# Mutating a nanobody against PurS

The target was PurS, a subunit of bacterial phosphoribosylformylglycinamidine synthase.

Target sequence: MQFACEIIISPRSDILDPEGDAIGRSLARLNFSGASEVRVGKYMTLQVEADSAEQARERVGEMCKALLVNPITEDYEVSVNQL

Starting nanobody, numbered sequentially along the chain: QVQLVESGGGLVQAGDSLRLSCAASGRTSSIRGMAWFRQAPGKEREFVAAISWHGLFPYYADSVRGRFTISKDNAKNTVNLRMNSLKSEDTAIYYCAAALRGLGDEYYKEELYDYWGQGTQVTVSS

Computed backbone of the complex, before any changes:
């Protein structure tokens, strides 16, 4: 069976986000006042072949741990849906 | 520090519905996910449902899928569990839990959750 997978990757809450910080400073320079706590993440999609949604989620979790997510600086969340 | 307070438990009859709420207070901006676990008398605590920080990805134990709905109210720092079609097997103390890390693919594991509430009793009579 084919599964459509969605992955949201975000900086850990206890880690600085230099890209978010730089964007926040640029917004202030451009006179967009009142913005703060800019956080930048990634949204990924892929398709996986699996026998069940649980197996698909497990395989994507392994991909996240092995490559897609930096466990030191990032958190992730996975959703799978059968195609 | 995060404090969690459950509410909404009670005595109901089989087939009824019940809504549990979990209010978080303290340093709630560090919460990345919340979950419900339950413990029936004489049994180990088991996973029921979880929801991610964004409120976009709900997760359910197979025993409750299709009957229970977890939702998050970001404005109130509250997570709700709507329990429909209750069965006597759903009788348990329900615990709210909060994680400081994203739920990943291991949302069902107790060790992921850093803070726990005191629990609220749900009793379903036949």
């Amino acid at each position: 069976m084919q599964f459509a997978c969605e992955i949201i990757i975000s900086p850990r809450s206890d880690i600085l986000d230099p890209e978010g910080d730089a964007i926040g400073r640029s917004l202030a320079r451009l006179n967009f006042s009142g913005a703060s706590e800019v956080r930048v993440g990634k949204y990924m999609t892929l398709q996986v072949e699996a026998d069940s949604a649980e197996q698909a989620r497990e395989r994507v979790g392994e991909m996240c741990k092995a490559l897609l997510v930096n466990p030191i600086t990032e958190d992730y969340e996975v959703s799978v849906n059968q195609l | 520090q995060v404090q969690l307070v459950e509410s909404g438990g009670g005595l109901v009859q089989a087939g009824d519905s019940l809504r549990l709420s979990c209010a978080a207070s303290g340093r709630t901006s560090s919460i990345r996910g919340m979950a419900w676990f339950r413990q029936a008398p004489g049994k180990e605590r088991e996973f029921v449902a979880a929801i991610s920080w964004h409120g976009l990805f709900p997760y359910y134990a197979d025993s409750v899928r299709g009957r229970f709905t977890i939702s998050k109210d970001n404005a109130k720092n509250t997570v709700n569990l709507r329990m429909n079609s209750l069965k006597s097997e759903d009788t348990a103390i329900y615990y709210c839990a909060a994680a400081l890390r994203g739920l990943g693919d291991e949302y069902y594991k107790e060790e992921l959750y850093d803070y726990w509430g005191q629990g609220t009793q749900v009793t379903v009579s036949s």

All structures and binding effects described here came from computational prediction, not laboratory measurement.

## Mutant 1: Phe57Trp

On this prediction, Phe57Trp made binding stronger. In the binder's CDR2 loop, Phe57 had rested against the target's strand residues Ile8, Glu77, Val78 and Ser79. Tryptophan kept those contacts and also reached Glu6, probably because its larger ring covered more of the sheet. This mutant became the parent sequence, the base for further mutations.

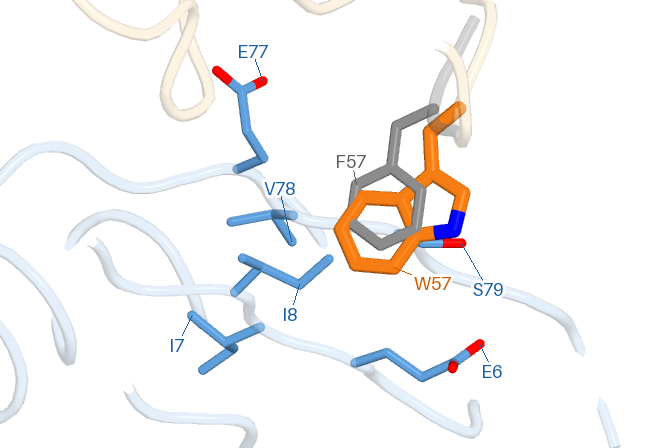
Phe57Trp beside target Glu6, Ile8 and Glu77 to Ser79, with the old side chain gray, the new one orange and target residues blue. In every panel, a dashed line is a polar contact in that particular model; a bond that most other predictions lack is treated as absent in the text.

## Mutant 2: Arg32Glu, Tyr59His, Leu103Ser, Asp105Glu

Given these mutations, the model expected greatly diminished binding, and the mutant was dropped. It had no reliable docked structure to inspect. In the parent sequence, Arg32 had touched target Ser13, Tyr59 had hydrogen-bonded to the target's Val78 backbone, and Asp105 had formed a salt bridge with target Lys65. Leu103 had made little contact. No single mutation could be blamed.

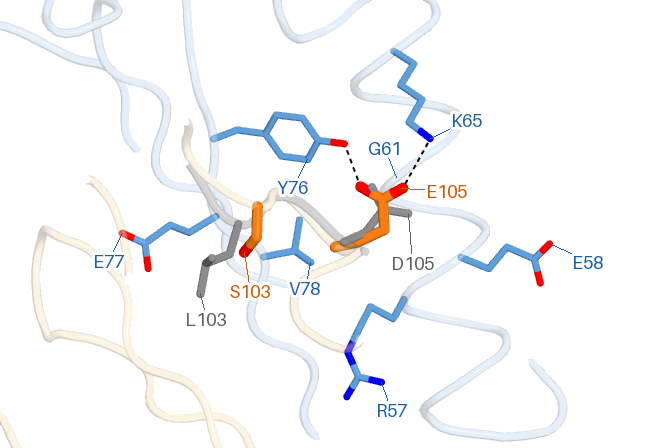
Asp105Glu and Leu103Ser near target Lys65, Tyr76 and Glu77.

## Mutant 3: Ser30Asp, Arg101Tyr, Gly102Asp, Leu103Tyr

Modeling suggested that, with these mutations, the binder lost much of its affinity. Its placement became uncertain, and the parent sequence stayed. Arg101, in CDR3, had paired with target Asp75 and hydrogen-bonded to the target backbone at Pro71 and Glu74. Removing that positive charge while adding aspartates may have suited this acidic strand poorly.

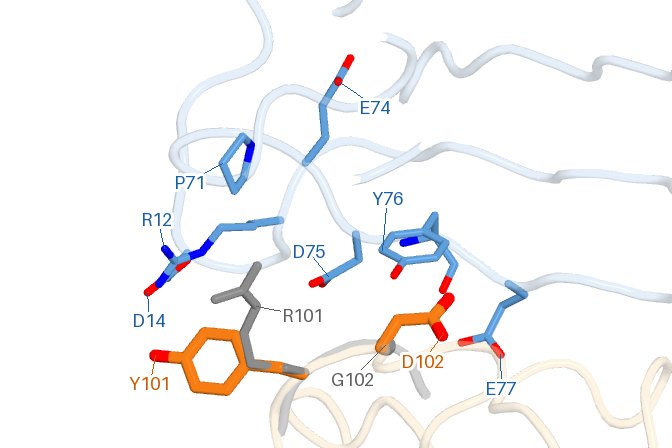
Arg101Tyr and Gly102Asp laid onto the earlier pose, near target Glu74, Asp75 and Glu77.

## Mutant 4: Arg101Met, Gly102Arg, Asp105Glu, Glu106Arg

This variant behaved in the model as a severely compromised binder, with no dependable pose, and was discarded. Methionine could not reproduce Arg101's salt bridge to target Asp75, and an arginine next door did not rescue the combination. Glu106Arg also turned a partner of target Lys65 into a like charge, plausibly adding repulsion.

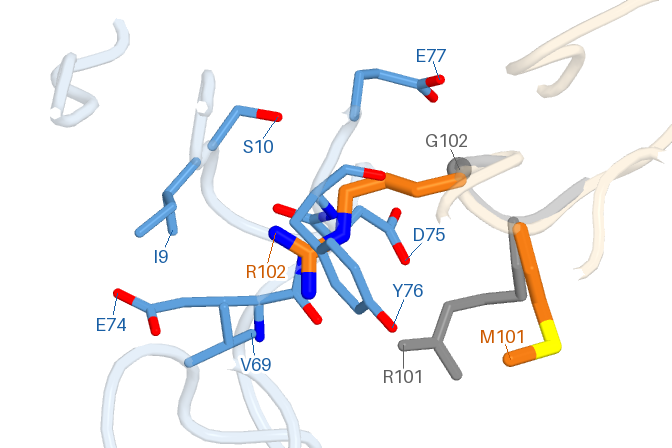
Arg101Met and Gly102Arg laid onto the earlier pose, near target Glu74 to Glu77.

## Mutant 5: Ser30Ile, Gly102Phe, Leu103Phe

This trio versus the parent sequence: much stronger predicted binding. Phe102 kept glycine's backbone hydrogen bond to target Asp75, added one to Tyr76 and laid its ring against Glu77. Phe103 packed against target Tyr76, which leucine had only grazed, while Ile30 made a backbone hydrogen bond to target Ser13. The binder's Trp53 also settled onto target Asp75 and Glu77.

The rings seemed to cover the strand while the backbone paired with it, though this mutant alone could not apportion credit. It became the parent sequence.

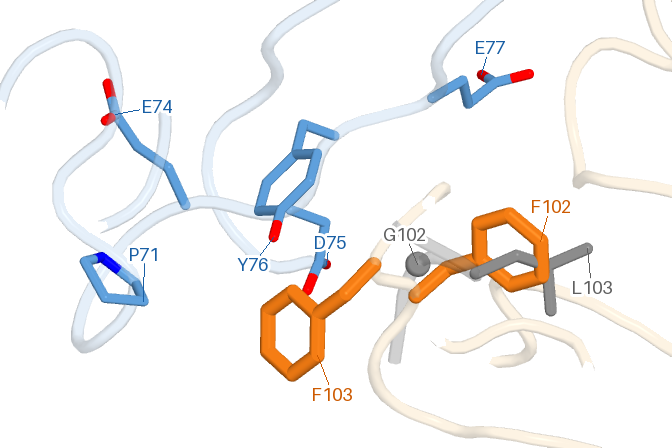
Gly102Phe and Leu103Phe beside target Asp75, Tyr76 and Glu77.

## Mutant 6: Leu56Arg, Leu100Thr, Glu106Met

With these mutations, the binder was predicted to bind worse, so they were set aside. Arg56 gained a salt bridge to target Glu6, and position 100 remained peripheral. However, Met106 lost glutamate's salt bridge to target Lys65, and the binder's Asp105 lost its own. Leaving that lysine unpaired probably outweighed the gain.

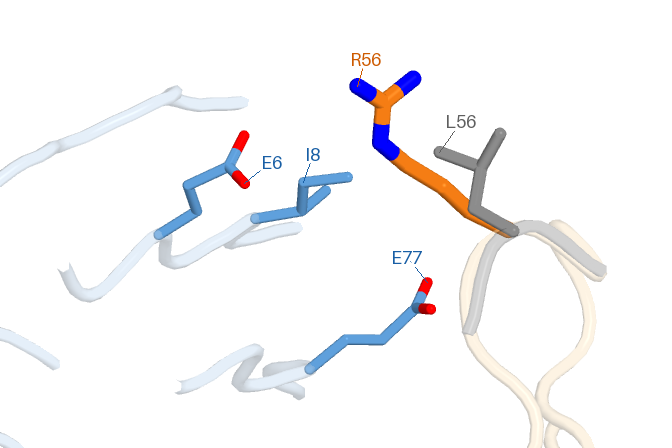
Leu56Arg near target Glu6, Ile8 and Glu77.

## Mutant 7: Ser52Pro

On this prediction, Ser52Pro made little difference, and serine was kept. Proline still touched target Glu77 but lacked the hydroxyl that had hydrogen-bonded to it. A new backbone hydrogen bond between the binder's His54 and that glutamate may have compensated.

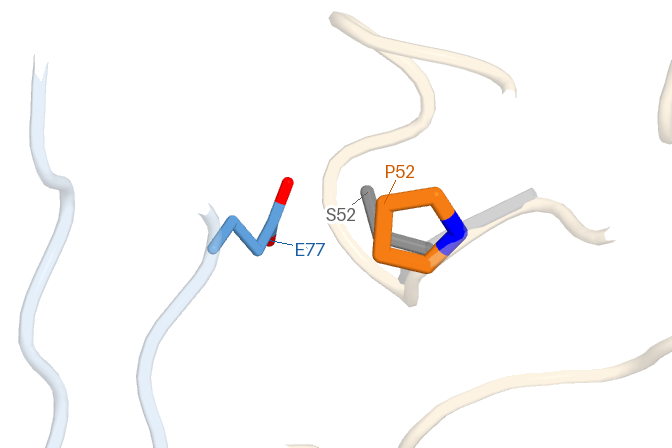
Ser52Pro beside target Glu77.

## Mutant 8: Ile30Tyr, Arg32Gly, Glu106Tyr

Given these mutations, the model expected far weaker binding, and the parent sequence stood. In CDR1, glycine gave up Arg32's salt bridge to target Asp75 and its hydrogen bond to the Pro11 backbone. Tyr30 touched target Asp14 but lost the bond to Ser13, while Tyr106 offered target Lys65 a hydrogen bond in place of a charge pair. The binder's Trp53 also lost packing. Removing the arginine looked costly, but was not tested alone.

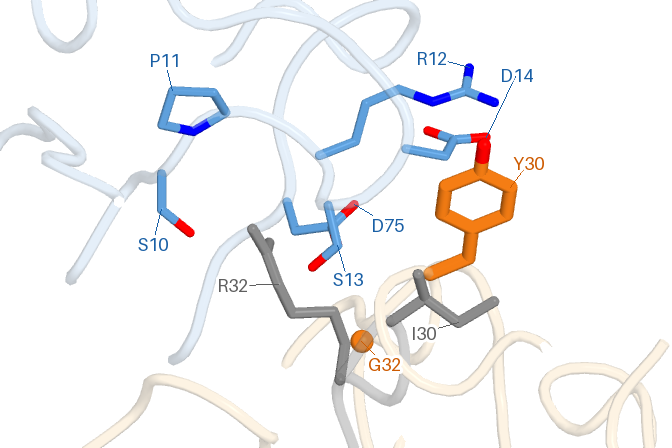
Arg32Gly and Ile30Tyr near target Pro11 to Asp14 and Asp75.

## Mutant 9: Asp105Gly

Modeling suggested that, upon Asp105Gly, the binder lost affinity, so aspartate stayed. Glycine managed a backbone hydrogen bond to target Tyr76 but lost the packing on Gly61 and the salt bridge to Lys65, both in the target's helix. The binder's Glu106 also let go of Lys65, and its Lys109 came close to that like charge. The aspartate apparently helped hold this stretch of CDR3 against the helix.

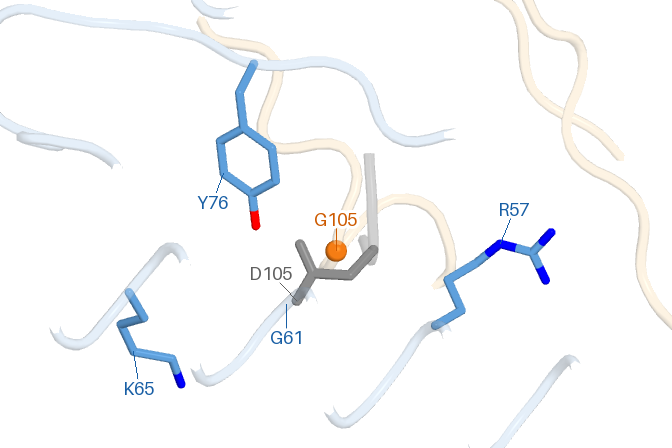
Asp105Gly near target Gly61, Lys65 and Tyr76.

## Mutant 10: Trp57Phe, Phe102Gly, Glu110Pro, Glu111Asp

This variant behaved as a much poorer binder in the model, which could not place it confidently, and it went no further. Neither of the binder's glutamates had made steady target contact. The likelier cause was shrinking or removing the rings at binder positions 57 and 102, both of which had covered target Glu77, though proline might also have distorted CDR3.

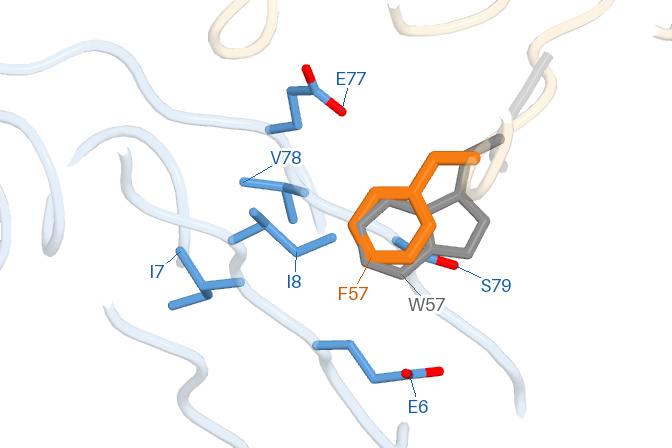
Trp57Phe beside target Glu6, Ile8 and Glu77 to Ser79.

## Mutant 11: Arg101Leu, Phe102Lys, Tyr107Ile

These mutations versus the parent sequence: far weaker predicted binding, with no trustworthy pose. They were not kept. Leucine could not supply Arg101's bonds to the target's Pro71, Glu74 and Asp75. The binder also gave up the rings that had rested on target Glu77 and Arg57, so several losses probably combined.

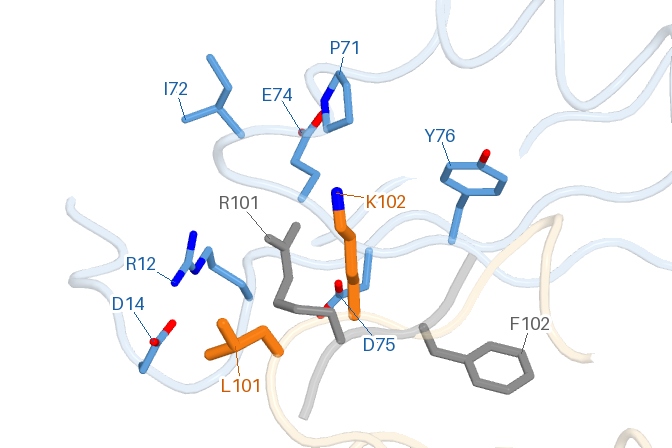
Arg101Leu and Phe102Lys laid onto the earlier pose, near target Pro71, Glu74 and Asp75.

## Mutant 12: Ile30Glu, Leu56Arg, Tyr59Leu, Asp114Asn

With these mutations, the binder was predicted to bind better, and this mutant became the parent sequence. The contacts did not readily explain why. Glu30 kept the backbone bond to target Ser13, Arg56 only brushed target Ile8, and Asn114 made no lasting contact. Leu59 even lost tyrosine's hydrogen bond to target Val78. The only gain was the binder's Trp53 packing against target Tyr76.

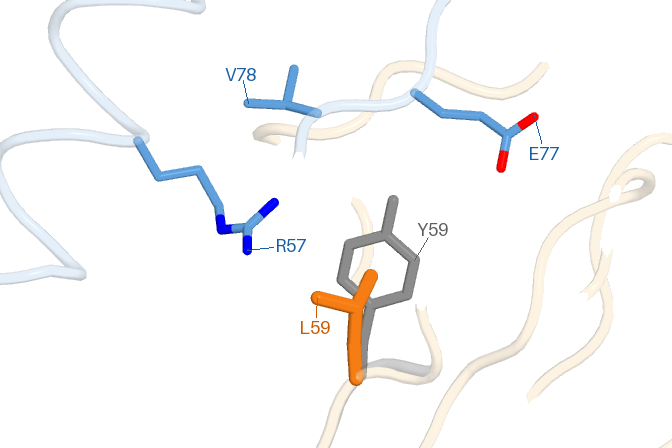
Tyr59Leu near target Arg57, Glu77 and Val78.

## Mutant 13: Arg56Lys

On this prediction, Arg56Lys left binding about the same, and arginine was retained. Both positively charged side chains merely skimmed target Ile8, consistent with a tolerant position at the rim of the interface.

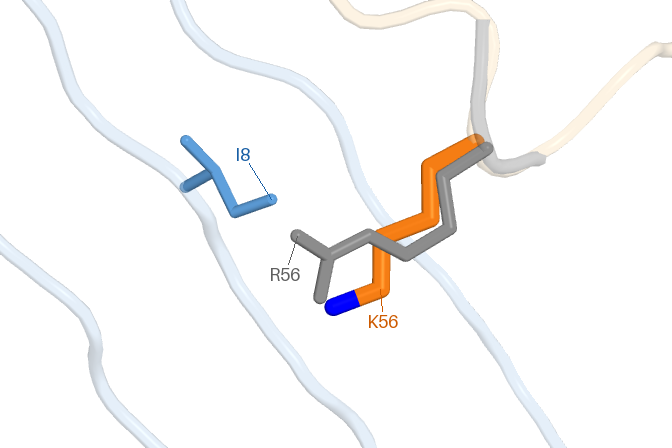
Arg56Lys near target Ile8.

## Mutant 14: Arg32Glu, Arg101Thr, Glu106Asp

Given these mutations, the model expected sharply diminished binding and found no convincing pose, so the parent sequence remained. Both binder arginines had formed salt bridges with target Asp75. Removing them and placing a negative charge nearby probably turned attraction into repulsion. The effect of shortening Glu106 could not be separated out.

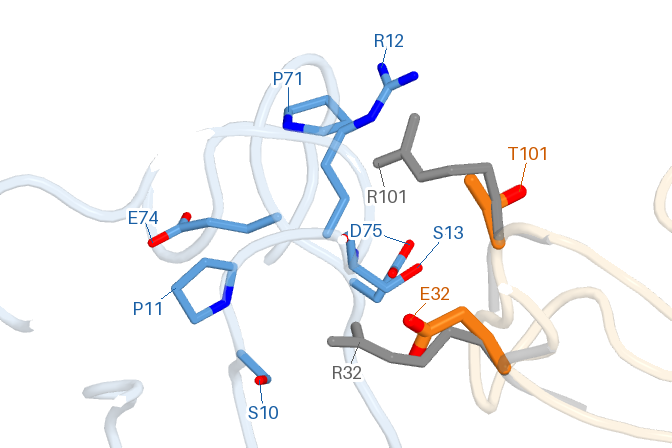
Arg101Thr and Arg32Glu laid onto the earlier pose, near target Pro11, Arg12 and Asp75.

## Mutant 15: Gly104Gln

Modeling suggested that, upon Gly104Gln, the binder lost a great deal of affinity, and glycine stayed. Glutamine kept the backbone pairing with target Tyr76 and added contacts along Tyr76 to Val78. Yet glycine's backbone bond to target Arg57 disappeared, and the binder's Trp53 and Asp105 both lost packing. A side chain here seemed to displace its neighbors, costing more than its new contacts returned.

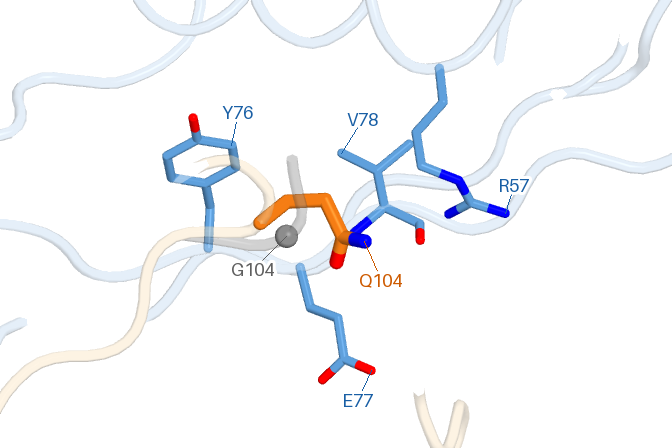
Gly104Gln near target Arg57 and Tyr76 to Val78.

## Mutant 16: Phe102Gly

Variant Phe102Gly behaved in the model as a badly compromised binder and was dropped. The backbone bonds to target Asp75 and Tyr76 survived, but the packing on Glu77 vanished, and the binder's Glu30, Arg32 and Arg101 each lost contact in places. This lone reversal showed that the phenylalanine mattered in its own right, perhaps by also bracing the surrounding loops.

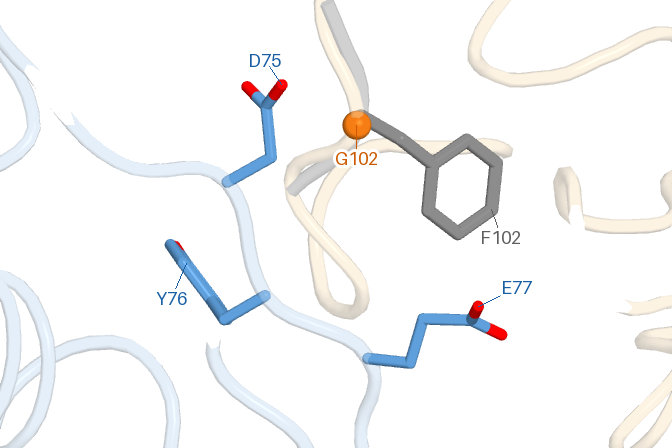
Phe102Gly beside target Asp75, Tyr76 and Glu77.

## Mutant 17: Phe102His, Gly104Pro, Glu106Arg, Tyr107Val

This set versus the parent sequence: much weaker predicted binding, so it was not adopted. His102 held the backbone bonds but no longer packed on target Glu77. Pro104 touched the strand but, lacking an amide hydrogen, could not donate a backbone bond, and glycine's links to target Arg57 and Tyr76 were gone. Arg106 and Val107 lost their hold on target Lys65 and Arg57, respectively.

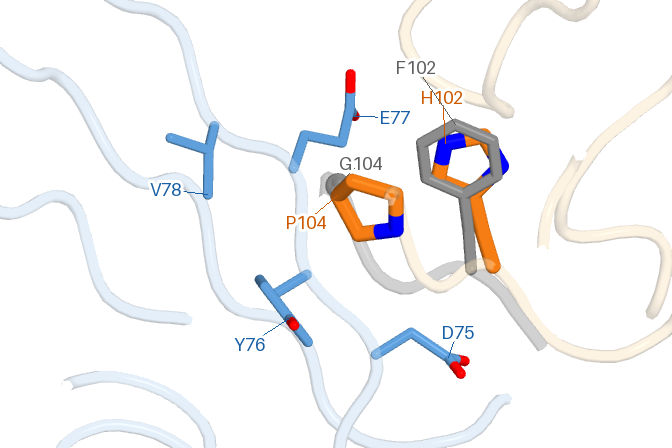
Phe102His and Gly104Pro beside target Asp75 to Val78.

## Mutant 18: Trp53Phe, Phe102Leu, Phe103Leu

With these mutations, the binder was predicted to bind far worse, without a reliable pose, and the parent sequence was kept. Trp53 had spanned target Ser10 and Asp75 to Glu77, while Phe102 and Phe103 had covered target Glu77 and Tyr76. The replacements were hydrophobic but smaller, suggesting that size and flat shape mattered here.

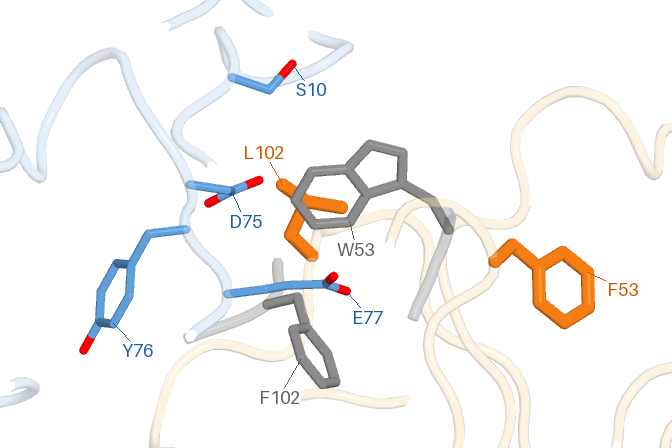
Phe102Leu and Trp53Phe near target Ser10 and Asp75 to Glu77.

## What PurS wants from a binder

The best design was mutant 12, which also carried mutations from mutants 1 and 5. It had a confidently modeled interface and was predicted to bind far better than the starting nanobody.

Final sequence: QVQLVESGGGLVQAGDSLRLSCAASGRTSEIRGMAWFRQAPGKEREFVAAISWHGRWPLYADSVRGRFTISKDNAKNTVNLRMNSLKSEDTAIYYCAAALRFFGDEYYKEELYNYWGQGTQVTVSS

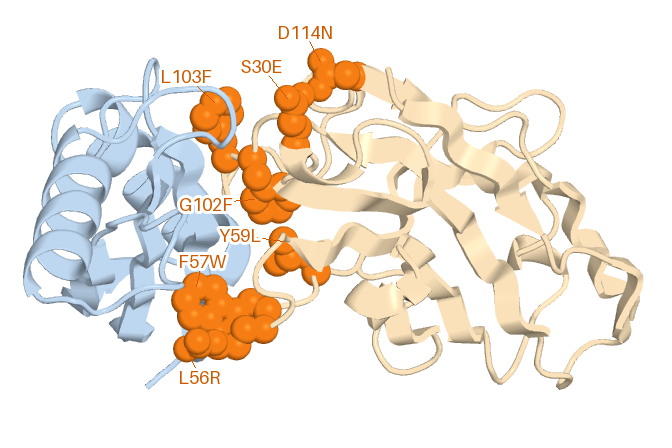
The final complex, with the target pale blue, the binder pale orange and side chains that differ from the start as orange spheres.

The predictions favored a binder built around the target's strand from Glu74 to Ser79. Large aromatic side chains at binder positions 53, 57, 102 and 103 covered that surface, with Trp57 and Phe102 supported by single mutations. Backbone hydrogen bonds from binder positions 102 and 104 secured the strand, and glycine was the preferred residue at 104.

Charge pairs flanked this core. The favored designs kept Arg32 and Arg101 against target Asp75, although neither was mutated alone, and Asp105 and Glu106 against target Lys65. Binder positions 52 and 56 tolerated the single substitutions tried.

The predictions argued against shrinking the aromatic rings, removing or reversing the paired charges, and crowding position 104, even with a side chain that made new contacts of its own.